Substitutions in a minibinder against a Bacillota cupin protein

The target was a cupin type-2 domain-containing protein from Bacillota, possibly a single domain of it. The site was a patch of beta strands and adjoining loops, with a mixture of charged, polar and hydrophobic side chains.

Target sequence: MSEMKHLKKEDLSLEHKEGTSDYEYYKRSFLPRGYAEQCIVNIYEIPPQKSAYPYHYHHKNEEVFYIIKGQGILKTPDGTREVSTGDLLYFPANEKGAHQLINTSLTEMLIYIDFDTYHDIDIAIYPESKKIGVWGKDINRLYKLNDYVDYYDDEI

Starting binder, 82 residues: GDAARKEANRNRRAMRILRLMLERMRSLARDGAPPAKRAGLIDRIRAYIEGISKYNLSDAQRAYIREVLVEVDADEAEVAAQ

All structures and outcomes here came from model predictions, and none was measured in an experiment.

The starting binder laid its first helix across the site, from target S21 and D22 at one end to target T80, R81 and E82 at the other. Its second helix reached target E82, Q49 and L106. Each candidate carried substitutions in the binder and was compared with the parent, meaning the best design up to that point.

The first candidate was R10T, at a first-helix arginine that only grazed target Q49. It came out about level with the parent and was not kept. T10 made no lasting contact, while binder R13 and R16 gained salt bridges to target D22. The arginine had probably contributed little from the edge of the site.

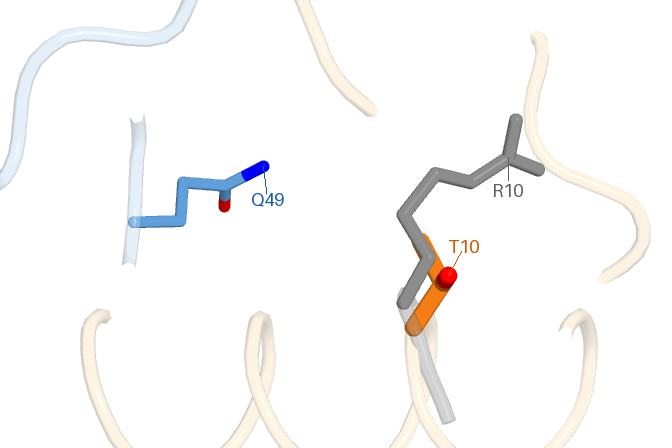
R10T beside target Q49, with the old side chain in gray, the new one in orange and the target residue in blue. Each close-up shows one of several predicted models, with close polar atoms joined by dashes; the description keeps to bonds found in a majority of the models.

Next came R10L+A14M+R24Y+G51Y. Binder R10 and A14 had brushed target Q49, and G51 had brushed target L106. R24 had hydrogen bonded to the backbone of target T80, rested against R81 and E82, and formed a salt bridge with E82. By the score, little changed, so the parent stayed. Y24 covered the same target residues, and M14 and Y51 leaned on target L106. However, binder I17 lost target I102, I52 lost target L106, and Y48 lost its hydrogen bond, so gains and losses may have cancelled.

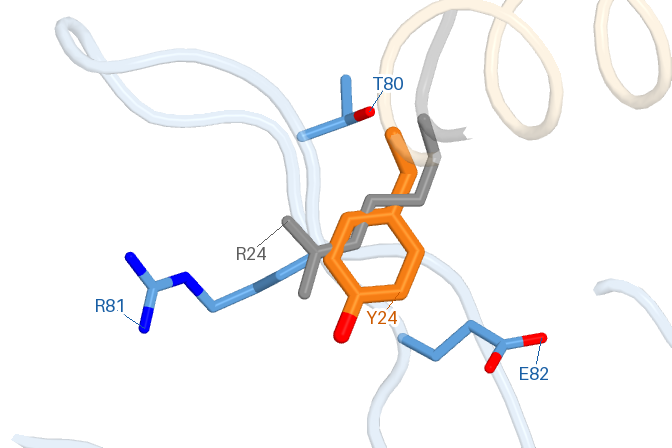
R24Y with target T80, R81 and E82.

L28F changed a first-helix leucine that scarcely reached target E82. The prediction was essentially a tie, and leucine was retained. Phenylalanine made no more contact than leucine had, which suggested that this position lay too far out for a larger hydrophobic group to help.

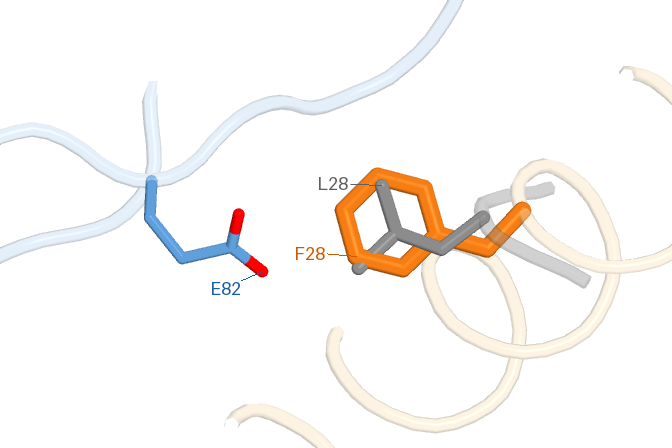
L28F near target E82.

M21A shortened a first-helix methionine that lay against target I73 and T104. This candidate was neither superior nor inferior by the score and was set aside. Alanine kept only a faint contact with target I73, so the methionine's packing apparently mattered less than its place in the interface would suggest.

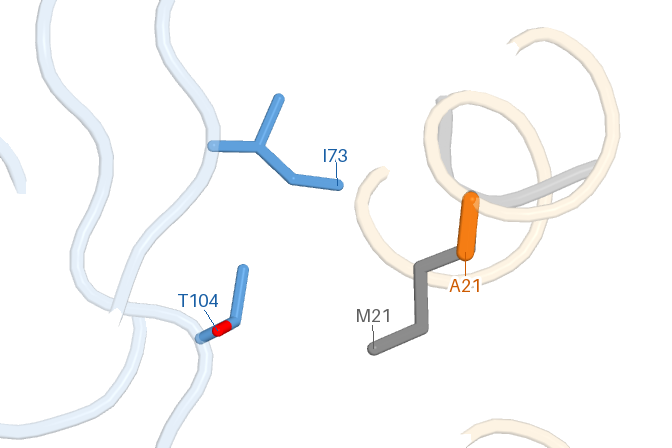
M21A with target I73 and T104.

A14L+R24Q+R44V+I52V involved both interface helices. Binder R24 and R44 had formed salt bridges with target E82, I52 had rested on target L106, and A14 had skimmed target Q49. The candidate came out far behind in the prediction. L14 now met target Q49 and Q24 still touched target R81 and E82, but the salt bridges to E82 were gone, and the valines hardly reached the target. Removing the positive partners of that glutamate was a plausible cause, though no substitution could be blamed individually.

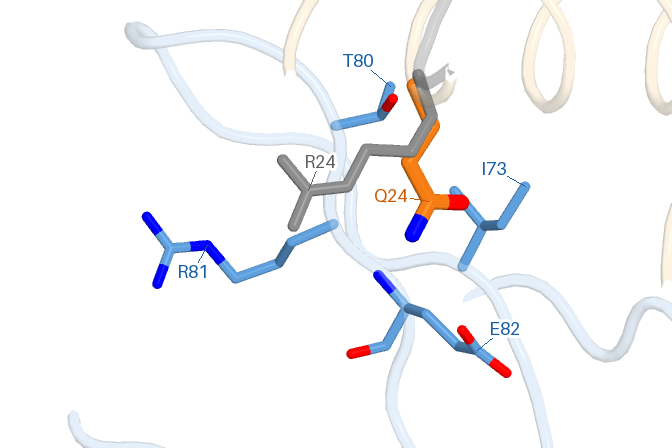
R24Q with target I73, T80, R81 and E82.

In L28R+K37V+I52W+Y55S, binder I52 had been seated on target L106, while L28 and K37 had only brushed target E82, and Y55 target Q49 and L106. The result was inferior by the score. R28, V37 and S55 had no stable contacts, W52 barely met target L106, and binder N9 and R16 lost contacts too. Tryptophan may have fitted poorly where the compact isoleucine had sat, but it was not tested alone.

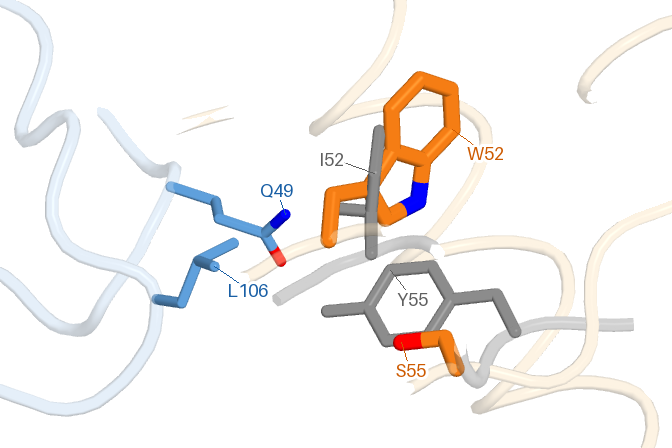
I52W and Y55S near target Q49 and L106.

Y48H replaced a second-helix tyrosine that hydrogen bonded to target Q49 and lay on target L106. It came out ahead in the prediction and became the parent. Histidine kept the L106 contact, and binder R13 now hydrogen bonded to target Q49 instead. Meanwhile, binder M21 lost target I73 and R44 lost its salt bridge. The smaller ring may have let the helices settle differently, but the contacts did not clearly explain the gain.

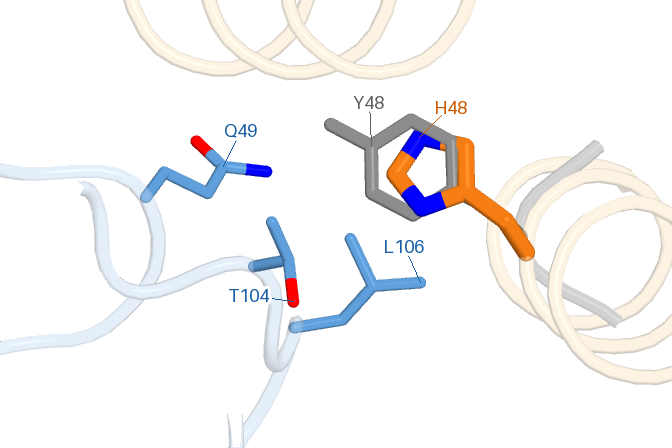
Y48H with target Q49, T104 and L106.

R24Y was then made alone, exchanging the arginine that lay along target T80, R81 and E82 and paired with the glutamate's charge. This candidate was superior by the score, and Y24 was carried forward with H48. The tyrosine covered the same stretch, binder L20 gained a backbone hydrogen bond with target T80, M21 returned to target I73, and R44 recovered its salt bridge to target E82. A flat ring probably suited this strand surface, with R44 supplying the charge. Its benefit may have been masked earlier by the accompanying substitutions or the different parent.

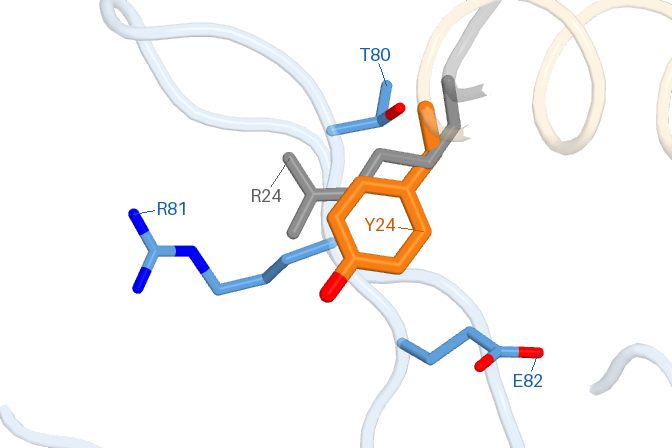
R24Y alongside target T80, R81 and E82.

A14S added a hydroxyl to a first-helix alanine in slight contact with target Q49. The prediction hardly moved, and the parent was unchanged. Serine also just grazed Q49, apparently finding no steady hydrogen bond in this setting.

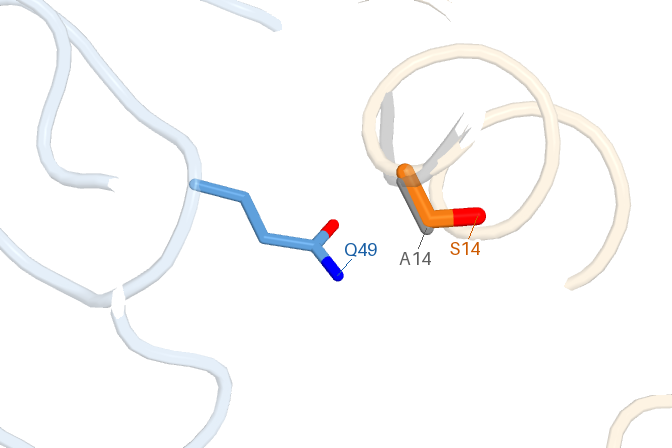
A14S next to target Q49.

R10H+E23H+H48W+Y55L changed the histidine resting on target L106 and several peripheral residues: binder R10 near target Q49, E23 near target T80, and Y55 near target Q49 and L106. By the score it was greatly inferior. W48 spread over target T104, S105 and L106, and H10 met target Q49, but H23 stayed marginal, L55 had no lasting contact, and binder M21 lost target I73. The bulky tryptophan might have shifted the helices, although the combination left the cause open.

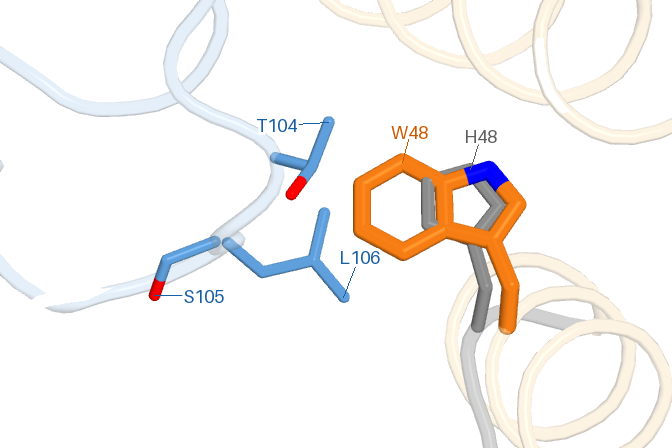
H48W with target T104, S105 and L106.

Y24Q put glutamine in place of the ring lying over target T80, R81 and E82. The parent came out ahead in the prediction. Q24 touched only target R81, and binder L20 lost both its backbone hydrogen bond with target T80 and its packing against target I73 and K75. This supported the idea that the broad tyrosine also helped seat the neighboring helical turn, which a flexible amide could not do.

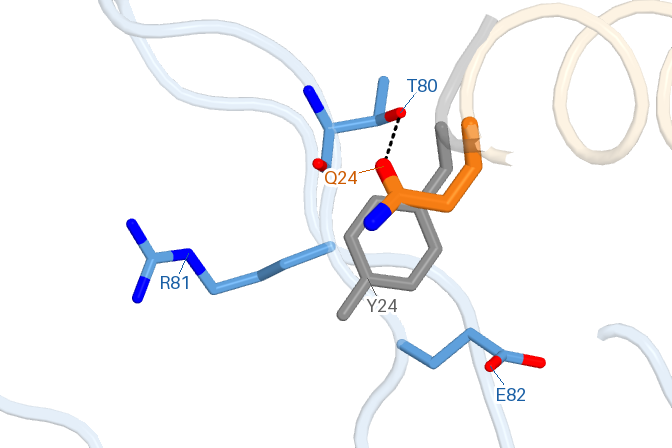
Y24Q with target T80, R81 and E82.

A14S+R16E+L41A+H48Y followed. Binder R16 had hydrogen bonded to target Q100 while sitting near the like charge of target K75. A14 had skimmed target Q49, L41 had leaned on target E82, and H48 on target L106. The combination proved superior by the score and was adopted whole. S14 and Y48 both hydrogen bonded to target Q49, while A41 scarcely reached target E82. Binder R13 left the vicinity of target K50, gaining a salt bridge to target D22 and hydrogen bonds to target S51 and the Q49 backbone. Relief of repulsion near the lysines was a plausible reason, even though E16 now sat near the negative target D22. No substitution could take sole credit, since serine alone had been neutral and tyrosine had previously trailed histidine.

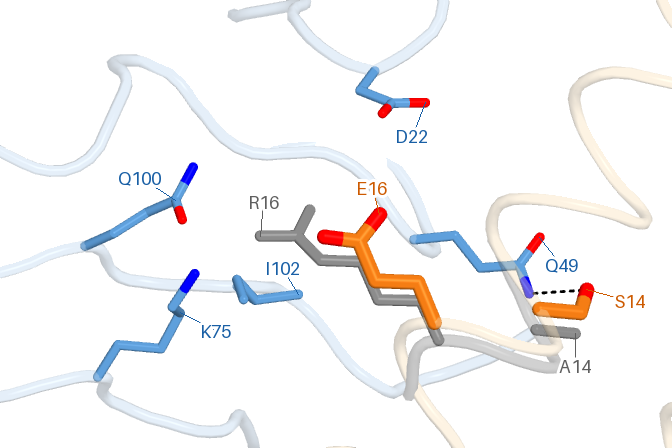
R16E and A14S with target D22, Q49, K75, Q100 and I102.

R10H+R13F+S14T+Y55M altered the arginine bonded to target D22, Q49 and S51, the serine bonded to target Q49, and the lightly engaged binder R10 and Y55. The prediction placed it far behind the parent. F13 lay against target D22, Q49, K50 and I102, T14 kept serine's hydrogen bond, and M55 made no steady contact. H10 bonded to target D22 and binder E16 paired with target K75, while R12 lost its hydrogen bond to target S21. Phenylalanine could supply none of arginine's polar bonds, making R13F the likeliest cause, though an unproven one.

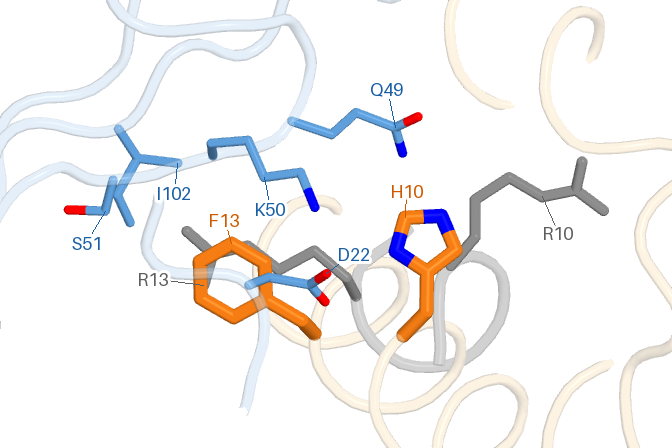
R13F and R10H with target D22, Q49, K50, S51 and I102.

In M15I+M21F+S58T+A80E, only binder M21 had been in steady contact, against target I73. The candidate scored on a par with the parent and was not adopted. F21 reached target I73 and T104, and the other new residues stayed off the interface. Together with M21A, this suggested that position 21 tolerated very different sizes.

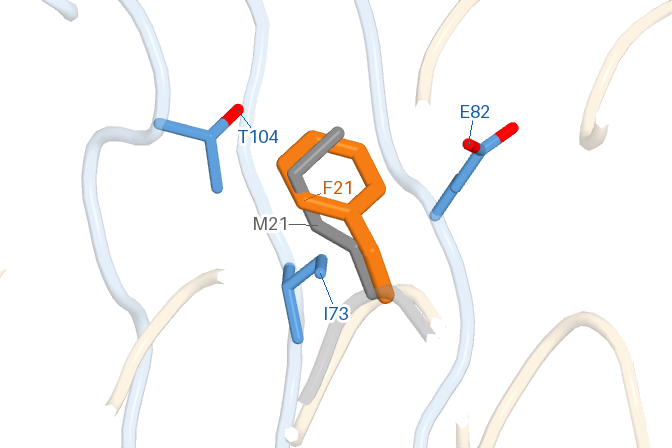
M21F with target I73, E82 and T104.

A41R lengthened a second-helix alanine at the fringe of target E82. It was inferior by the score. R41 packed against that glutamate and formed a salt bridge, but binder R44 lost the same interactions and bonded to the backbone of target T104 instead. The arginines appeared to compete for E82, so the added charge may have crowded the site without adding a net pairing.

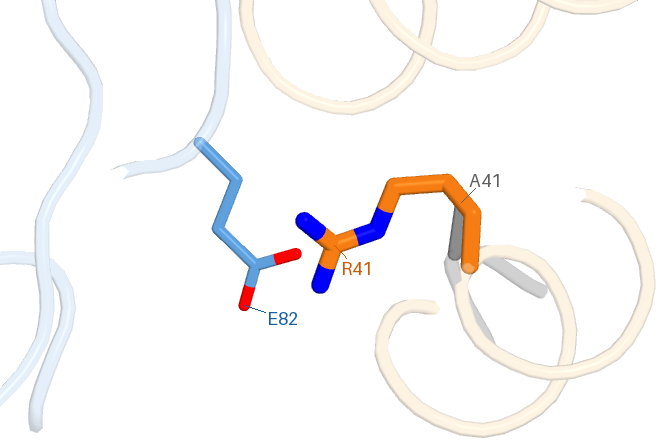
A41R beside target E82.

R13E reversed the charge of the first-helix arginine that paired with target D22 and hydrogen bonded to target S51 and the Q49 backbone. This candidate came out behind in the prediction. Glutamate still touched target D22, now as a like charge, and the hydrogen bonds disappeared. As a lone substitution, it gave the clearest evidence that this spot favored a positive hydrogen bond donor.

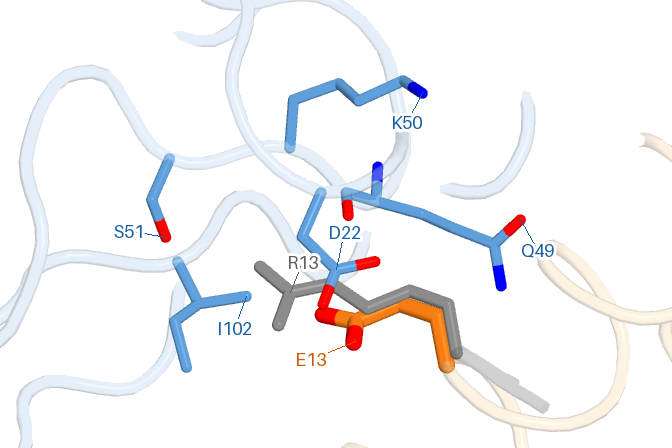
R13E with target D22, Q49, K50, S51 and I102.

The best design overall was the parent produced by A14S+R16E+L41A+H48Y. Because position 48 had returned to tyrosine, it differed from the start by A14S+R16E+R24Y+L41A. It was far superior to the start by the score, and its interface was predicted with confidence.

Best design: GDAARKEANRNRRSMEILRLMLEYMRSLARDGAPPAKRAGAIDRIRAYIEGISKYNLSDAQRAYIREVLVEVDADEAEVAAQ

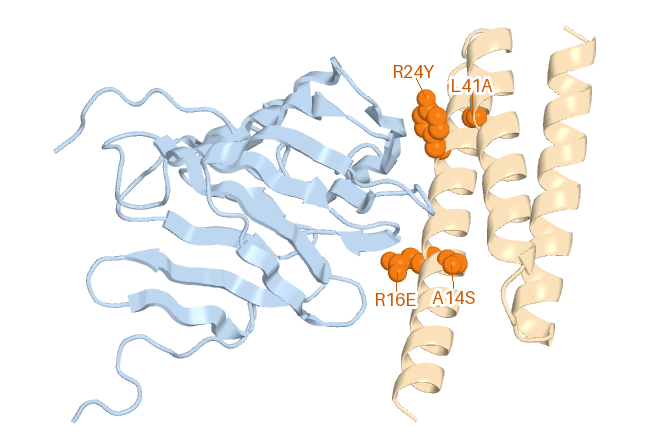
The whole final complex, with the target in pale blue, the binder in pale orange and the side chains that differ from the start as orange spheres.

For this target, the predictions most clearly favored arginine at binder position 13, facing target D22, Q49 and S51, and tyrosine at 24, lying along target T80 to E82. In the best design, binder N9 and R12 met the loop at target S21 and D22, the aliphatic I17 and L20 covered the middle of the site, and R44 paired with target E82, although none of these was varied alone. Target L106 was served by tyrosine or histidine at binder position 48 and isoleucine at 52. Serine at 14, glutamate at 16 and alanine at 41 were favored as a group with Y48, while positions 10, 21 and 28 tolerated change.

The predictions disfavored glutamate at binder position 13, glutamine at 24 and a competing arginine at 41. Phenylalanine at 13, tryptophan at 48 or 52, and leaving target E82 without a positive partner also appeared in candidates that came out behind, though always alongside other substitutions.